# Designing a minibinder against an MPN domain

How can a small helical protein grip a surface where long, positively charged arginines stand beside nonpolar leucine, methionine and phenylalanine? Charged groups need water or a polar partner, whereas hydrophobic groups favor burial. This was the problem posed by a helix and its neighboring loops on an MPN domain-containing protein from Gemmataceae. All structures and binding outcomes described here were computed, and none was measured.

Target sequence: MSPFERLVIPAPLLDEVVAHARDTLPHECCGLLAGRIADGSGTASVRYAIRNDAASETEYATNARDMLSAFRAMRDGGLELLAIYHSHPTSAPVPSRRDLASNTYGETASHLIVGFAATEPVVRAWWLTETGYREVELRVDTNDRSERS

Starting binder, 81 residues: DDDDDDEDEEEEEDLKELYEEMKEMLKEGKIKRIRKRRFRRRMKRLRRQYRRGRKRSRRRRNRTRQKVFALYAEIYRAMKR

Predicted structure:
Amino acid sequence: MSPFERLVIPAPLLDEVVAHARDTLPHECCGLLAGRIADGSGTASVRYAIRNDAASETEYATNARDMLSAFRAMRDGGLELLAIYHSHPTSAPVPSRRDLASNTYGETASHLIVGFAATEPVVRAWWLTETGYREVELRVDTNDRSERS
Amino acid sequence: DDDDDDEDEEEEEDLKELYEEMKEMLKEGKIKRIRKRRFRRRMKRLRRQYRRGRKRSRRRRNRTRQKVFALYAEIYRAMKR
């Protein structure tokens, strides 16, 4: 089965993903989220922006050098790939037929999609299956209270 | 000297590095022998597919490259159990 059913992401890290997607409009962006898996949750701690060699509004092609660098950094840091992310510049954050046809990660990584169909971007996460998709619970972690009073 | 070397060599060299790392992980990891054999067969198949796609099909090469990275991530997770 899938290695986790919940993807936990710190709010600042999610903000980076959204900013990356917004800054790349009208083209699709792509990247990776890495972290640790425990107790049915994948907890993201690092983002790797990956250049999209397709330069396209409707597809993405991950840059090989960026991918190699990211995977080496993950291994050096003892982190696992949790998600590959990309954006939908004009549509909802739901896997497209192209996303399903291009699925190469299976249960190895979930897919996080930033959609710009609405006024504000919407982010959702998915496991892609052979015949469709299943939503991953996306939990945004805002519990960073390093100061008080 | 021979300037027939093209920029495809850099990309192929990157994949060679990834391939060697996967081989190392399979040696180090506590992975069942039958799974190791399946992983190695997939590695060989993808390397052949990449070389064939290099001729004219940028989309084919890009898709095969994505499969190589996905395989790497899969082996890495299997190594960690």

The binder began with its first helix facing the target's Arg65, Leu68, Arg72 and Arg75, and its third lying across the target's Met67, Phe71 and nearby loops. Each design was made from, and compared with, the current lead, initially this starting binder. Mutations always refer to the binder.

## Design 1

For Glu11 to Met and Arg65 to Ala, the model returned essentially unaltered binding. Met11 rested against the target's Ala64, which the glutamate had only grazed. Ala65 gave up the arginine's contact with that alanine and its hydrogen bond to the backbone of target Thr62. Binder Gln66 bonded to that backbone instead, perhaps compensating. Neither mutation was kept.

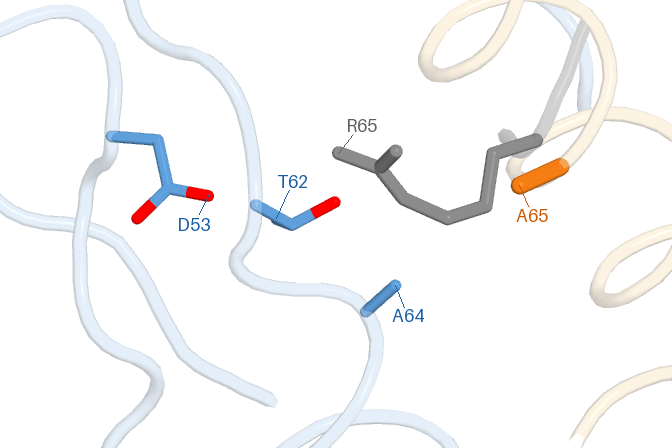
Binder Arg65 to Ala near target Asp53, Thr62 and Ala64, with the old side chain gray, the new one orange and the target's residues blue. The close-ups each come from a single predicted structure, whose polar contacts are dashed; the text follows the consensus of the predictions, so the two can differ.

## Design 2

Should Ala70 to Lys and Lys80 to Ala be adopted, the prediction ran, the target would be held about equally tightly. Lys70 preserved contact with target Tyr105 and reached Thr108 and the backbone of Thr104, while Ala80 let go of target Glu80. Gains and losses may have cancelled, and the lead stood.

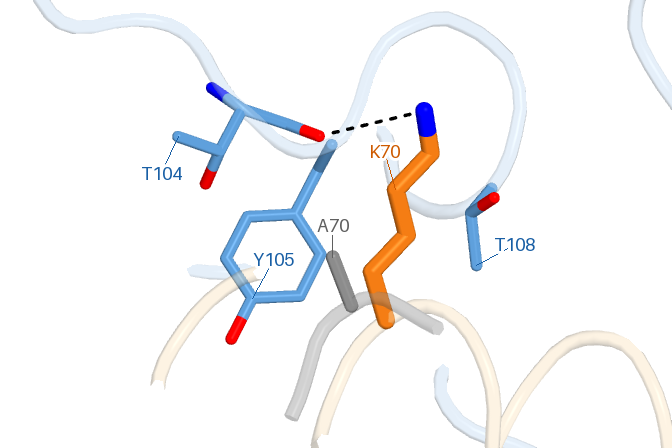
Binder Ala70 to Lys, with target Thr104, Tyr105 and Thr108.

## Design 3

With Tyr50 to Phe, Asn62 to Asp and Lys80 to Asn installed, the protein was predicted to be an equivalent binder. Position 50 lay outside the interface. The other mutations removed contacts with the target's Ala61 and Glu80, suggesting that these mattered little. None was retained.

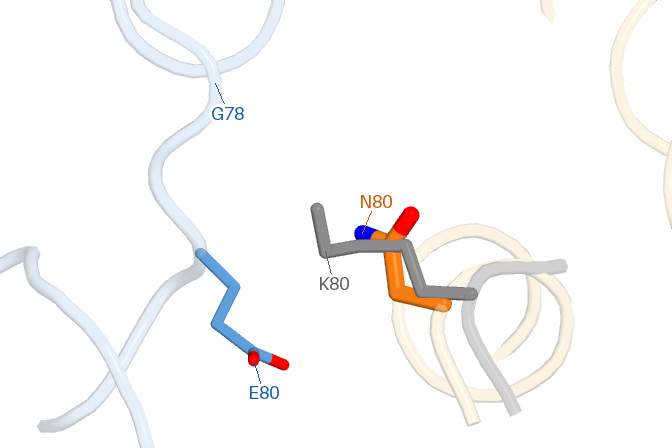
Binder Lys80 to Asn, beside target Gly78 and Glu80.

## Design 4

The model's output for Glu10 to Asp and Arg58 to Lys was much the same binding as before. Both preserved charge: the shorter Asp10 still formed a salt bridge with target Arg65, and position 58 had no lasting target contact either way. The lead did not change.

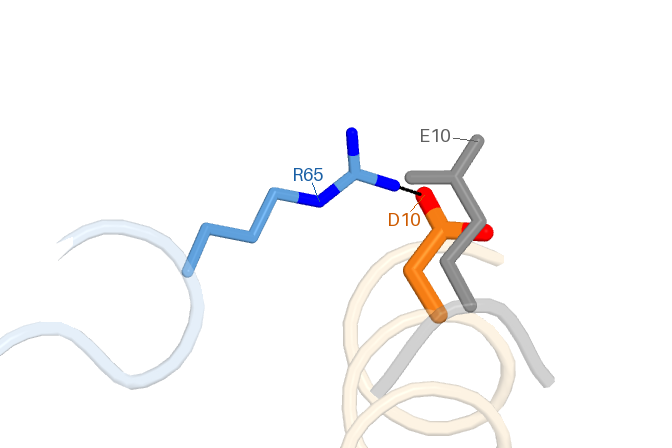
Binder Glu10 to Asp, with target Arg65.

## Design 5

Adopting Arg63 to Glu and Ala70 to Val was expected to leave the target held about as tightly. Glu63 lost the arginine's contacts with the target's Ala101 backbone and Ser102, while Val70 touched Thr108 as well as Tyr105. Position 70 thus seemed to have some spare room in this background, but neither mutation was carried forward.

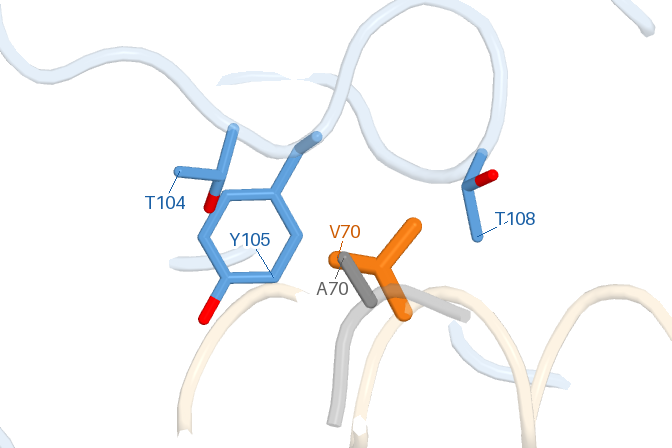
Binder Ala70 to Val, near target Thr104, Tyr105 and Thr108.

## Design 6

With Asp3 to Tyr, Arg65 to Ala and Phe69 to Leu in place, the modelled protein was a superior binder. Position 3 stayed clear of the target, and Ala65 again shed the arginine's contacts. Where Phe69 had met the target's Met67, Leu68 and Phe71, Leu69 lay against Ala64 and Met67. Binder Glu17 gained a salt bridge to target Arg65, and binder Asp14 reached Ala64.

Smaller side chains may have let the helices settle more favorably, although no single mutation could be credited. All three entered the current lead.

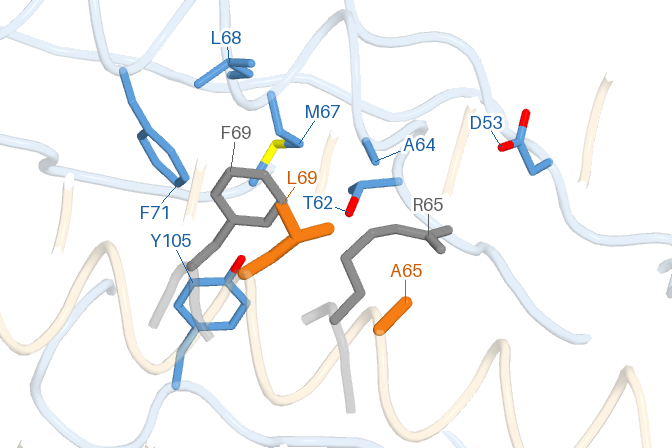
Binder Phe69 to Leu and Arg65 to Ala, with target residues including Ala64, Met67, Leu68 and Phe71.

## Design 7

For Glu17 to Gln and Gln66 to Glu, the model reported impaired binding. Glu17 had bridged the target's Arg65 and Arg72 and touched Leu68, but neutral Gln17 held none of them. Glu66 reached target Thr104 and Tyr105 but lost Ala61 and the Thr62 backbone bond, plausibly because a carboxylate cannot donate a hydrogen bond as an amide can. Either loss could have been responsible, and both mutations were dropped.

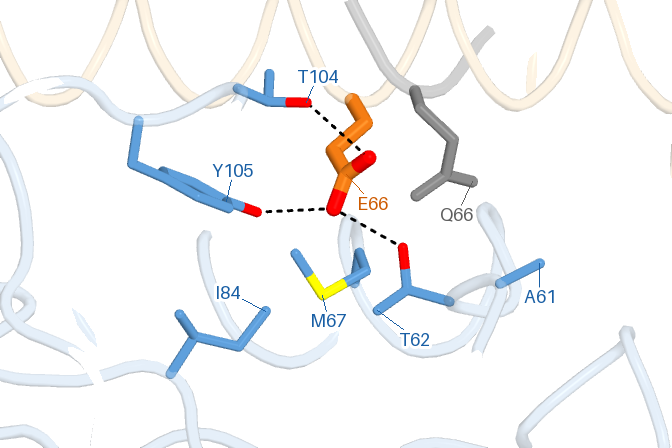
Binder Gln66 to Glu, with target residues including Ala61, Thr62, Thr104 and Tyr105.

## Design 8

Were Glu17 to Arg and Ala73 to Ser adopted, the target was predicted to be held far more weakly. Arg17 replaced salt bridges with a positive charge close to target Arg72. Ala73 had nestled against the target's Phe71 and Tyr105, whereas polar Ser73 only brushed Phe71 and Thr108. Repulsion and poorer nonpolar contact were both likely costs, and the lead stood.

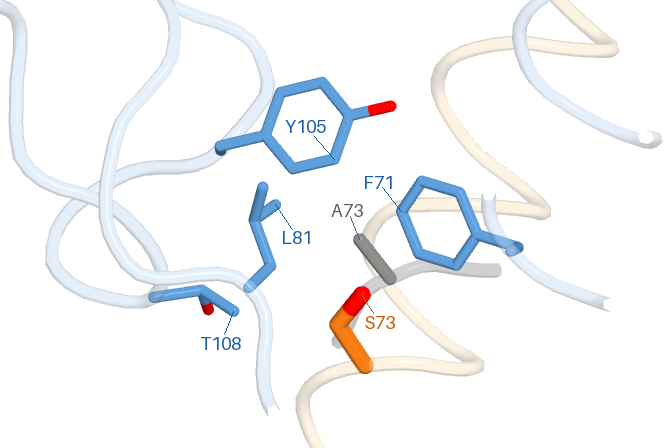
Binder Ala73 to Ser, among target Phe71, Leu81, Tyr105 and Thr108.

## Design 9

Carrying Ala70 to Phe, Ala73 to Ile and Arg77 to Val, the design was computed to be a greatly inferior binder. Phe70 lost target Thr104, and Ile73 exchanged Tyr105 for Met67. Val77 still touched target Thr108 but could not reproduce the arginine's hydrogen bonds to the backbone of Leu81, Glu107 and Thr108. Extra hydrophobic bulk apparently did not make up for these interactions, and the set was discarded.

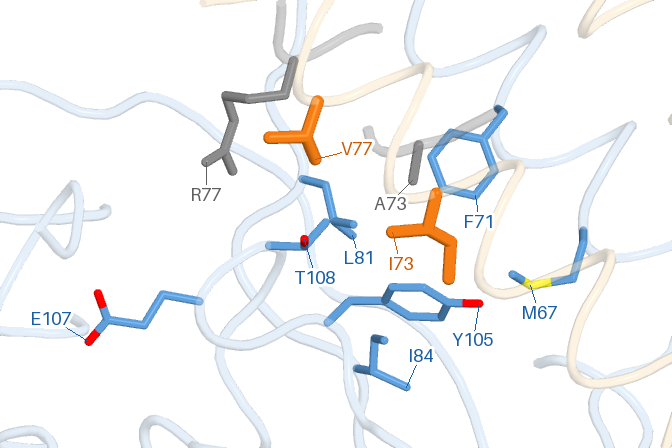
Binder Ala73 to Ile and Arg77 to Val, with target residues including Phe71, Leu81, Glu107 and Thr108.

## Design 10

The model's output for Glu21 to Arg, Ala73 to Pro and Tyr76 to Ser was severely impaired binding. No reliable bound arrangement emerged, so only the old contacts could guide an explanation. Glu21 had paired with the target's Arg72 and Arg75, which an arginine would probably repel. Proline could have distorted the third helix, and serine was probably too short to replace Tyr76 against target Arg75 and the Leu79 backbone. None was kept.

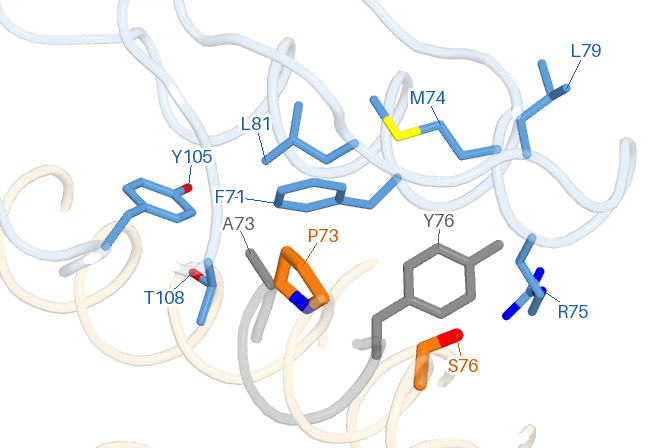
Binder Ala73 to Pro and Tyr76 to Ser, with target residues including Phe71, Arg75, Leu79 and Tyr105.

## Design 11

Should Glu17 to Gln and Lys67 to Glu be adopted, the model indicated, the target would be held more weakly. Gln17 hydrogen-bonded to target Arg72 this time, but the salt bridges were gone. Lys67 had scarcely reached target Thr104, and Glu67 made no lasting contact. Together with design 7, this pointed toward the charge at position 17, without isolating it. The lead remained.

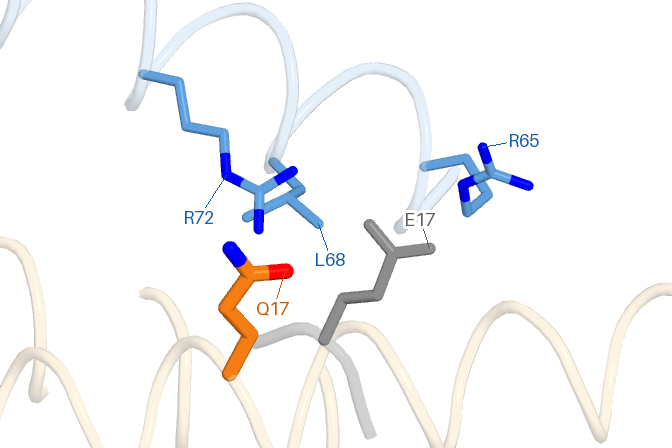
Binder Glu17 to Gln, facing target Arg65, Leu68 and Arg72.

## Design 12

With Glu21 to Tyr and Glu74 to Arg installed, the protein was predicted to be an inferior binder. Tyr21 leaned on target Arg75 but lacked the glutamate's salt bridges to Arg72 and Arg75. Position 74 only skimmed target Thr108 before and after, making the lost ion pairs the likelier cause. Both mutations were set aside.

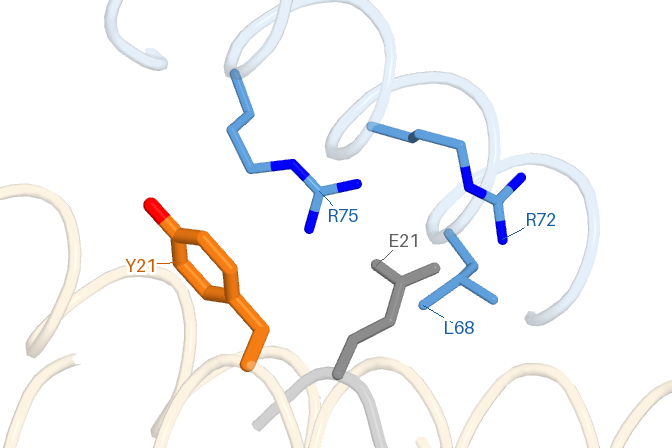
Binder Glu21 to Tyr, facing target Leu68, Arg72 and Arg75.

## Design 13

For Asp14 to Asn and Ala70 to Gln, the computed result was impaired binding. Asp14 had touched target Ala64 and engaged Arg65 through both its backbone and its charge, while Asn14 merely grazed Arg65 and Leu68. Gln70 exchanged contact with target Thr104 for a hydrogen bond to Asn103. Looser seating of the first helix was one possible explanation, and neither mutation advanced.

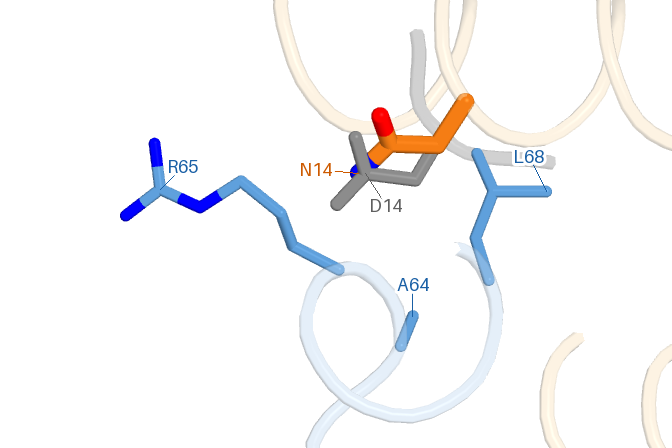
Binder Asp14 to Asn, near target Ala64, Arg65 and Leu68.

## Design 14

Adopting Leu15 to Val and Glu21 to Asp was expected to hold the target more tightly. Position 15 made no lasting target contact in either form, and Asp21 preserved the salt bridges to target Arg72 and Arg75. A shorter acid has less flexibility to surrender on binding, but the contacts themselves did not explain the gain. Both mutations joined the current lead.

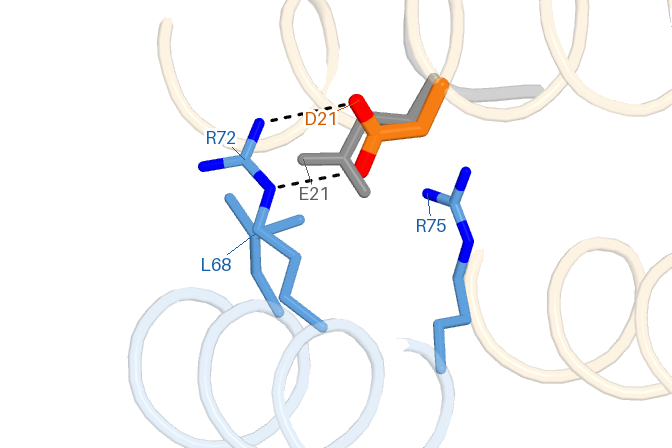
Binder Glu21 to Asp, with target Leu68, Arg72 and Arg75.

## Design 15

With Gln66 to Asn and Leu69 to Trp in place, the model described an inferior binder. The shorter Asn66 lost the glutamine's hydrogen bonds to target Thr62. Trp69 added target Leu68 to the leucine's contacts with Ala64, Met67 and Phe71, yet binder Ala73 parted from target Tyr105. The large ring may have propped the surfaces apart. The lead was unchanged.

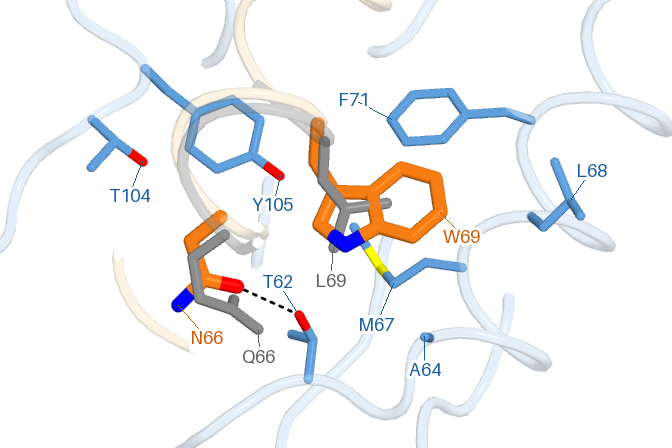
Binder Leu69 to Trp and Gln66 to Asn, with target residues including Thr62, Met67, Leu68 and Phe71.

## Design 16

The model's output for Glu17 to Phe, Glu74 to Met and Tyr76 to Ala was impaired binding. Phe17 lay against target Arg72 and Arg75 without forming salt bridges, and Met74 met target Thr108. Ala76 abandoned the tyrosine's packing and backbone hydrogen bonds around target Met74 and Leu79. The binder shifted, perhaps because both helices had lost an anchor, and the mutations were rejected.

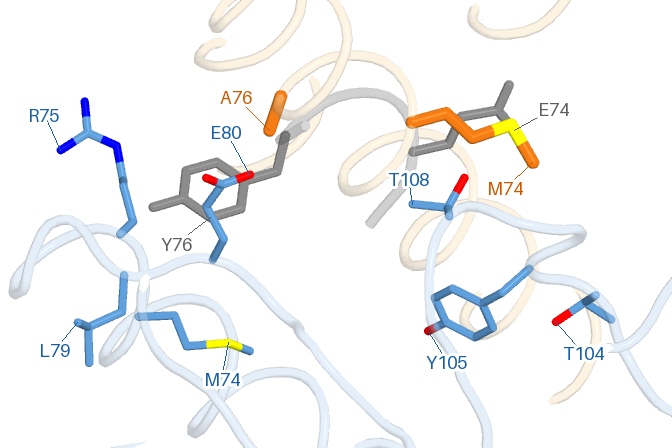
Binder Tyr76 to Ala and Glu74 to Met, with target residues including Met74, Arg75, Leu79 and Thr108.

## Design 17

Were Glu17 to Phe, Ala70 to Gln and Tyr76 to Phe adopted, the predicted hold on the target would be far weaker. Phe17 again forfeited the salt bridges, while Gln70 kept the alanine's target neighbors. Phe76 still touched target Arg75 but, lacking a hydroxyl, lost the backbone bonds to Met74 and Leu79. The contacts did not show why this fared so much worse than the lead when design 16 had a milder loss. Nothing was carried forward.

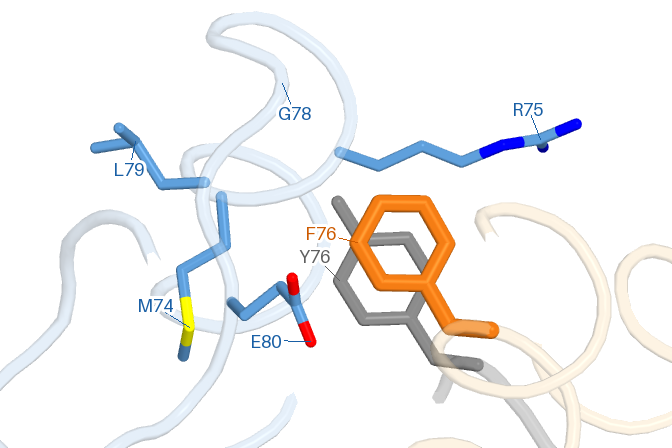
Binder Tyr76 to Phe, with target Met74, Arg75, Gly78, Leu79 and Glu80.

## Design 18

With Glu10 to Arg and Asp14 to Ala installed, the protein was predicted to be a superior binder. Glu10 had no lasting contact in the lead, and Arg10 only brushed target Arg65. Ala14 stayed against target Ala64 and Arg65 while giving up the aspartate's salt bridge and hydrogen bond.

Charge at position 14 therefore seemed dispensable. Alanine favors helices and has no polar side chain to strip of water, possible advantages over both aspartate and asparagine, though its effect was not isolated. Both mutations entered the current lead.

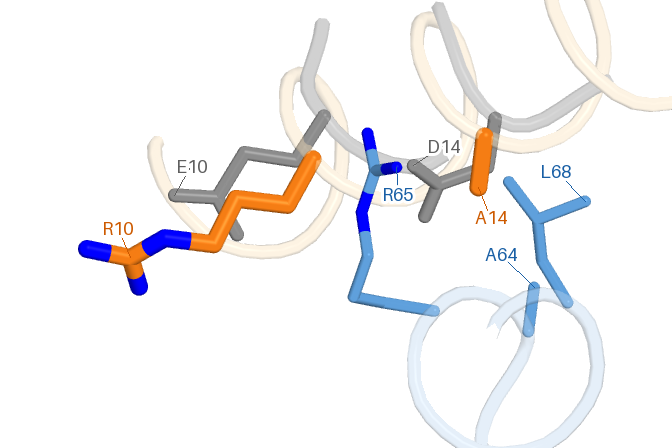
Binder Asp14 to Ala and Glu10 to Arg, near target Ala64, Arg65 and Leu68.

## Design 19

For Arg56 to Lys, Gln66 to Leu and Arg81 to Gln, the model returned severely impaired binding. Positions 56 and 81 lay outside the interface. Leu66 could not hydrogen-bond to target Thr62 and instead met Ala64 and Met67. The binder shifted, and its Glu17 lost the salt bridge to target Arg65. Gln66 had probably helped fix the binder's position, and the lead stood.

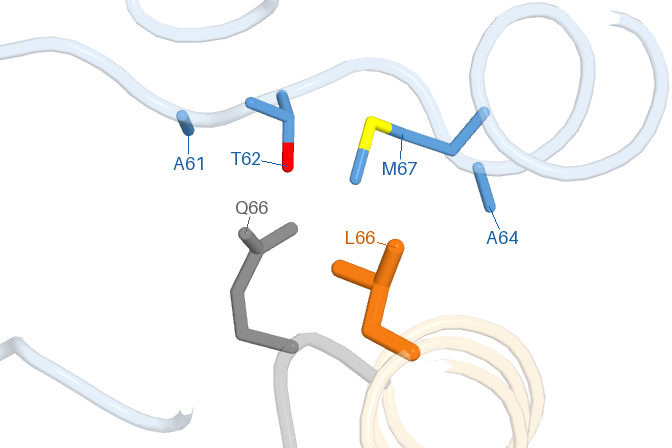
Binder Gln66 to Leu, with target Ala61, Thr62, Ala64 and Met67.

## What the target asked of a binder

Design 18 was the best overall, with a confidently modelled interface and far better predicted binding than the start. It carried Asp3 to Tyr, Glu10 to Arg, Asp14 to Ala, Leu15 to Val, Glu21 to Asp, Arg65 to Ala and Phe69 to Leu.

Final sequence: DDYDDDEDEREEEAVKELYEDMKEMLKEGKIKRIRKRRFRRRMKRLRRQYRRGRKRSRRRRNRTAQKVLALYAEIYRAMKR

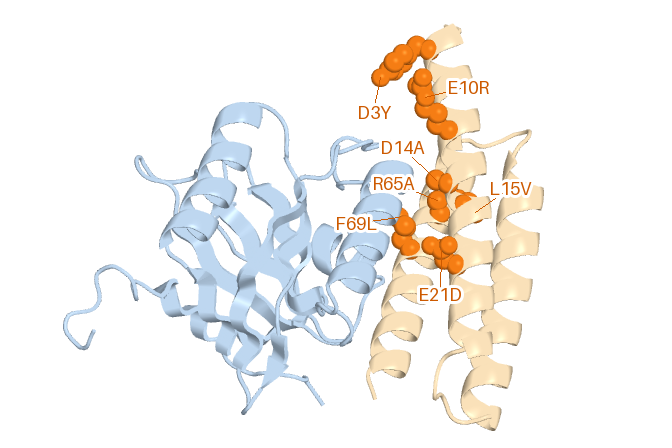
The final complex, with the target pale blue, the binder pale orange and side chains that differ from the start as orange spheres.

Since mutations were always tested in groups, the lessons for individual positions remained inferences. On the binder's first helix, the predictions favored acids at 17 and 21, facing the target's Arg65, Arg72 and Arg75. Beside these, a small Ala14 fitted against target Ala64, and Leu18 covered target Leu68.

On the third helix, they favored modest nonpolar side chains, Leu69 and Ala73, against the target's Met67, Phe71 and Tyr105, with Ala70 alongside, although position 70 had accepted lysine and valine early on. Hydrogen-bond donors surrounded this patch: binder Gln66 for target Thr62, Tyr76 for the Met74 and Leu79 backbone, and Arg77 for the Leu81, Glu107 and Thr108 backbone.

The predictions argued against neutral or positive residues at binder positions 17 and 21, a tryptophan at 69, polar, bulky or helix-breaking residues at 73, and replacements at 66, 76 or 77 that gave up their backbone hydrogen bonds.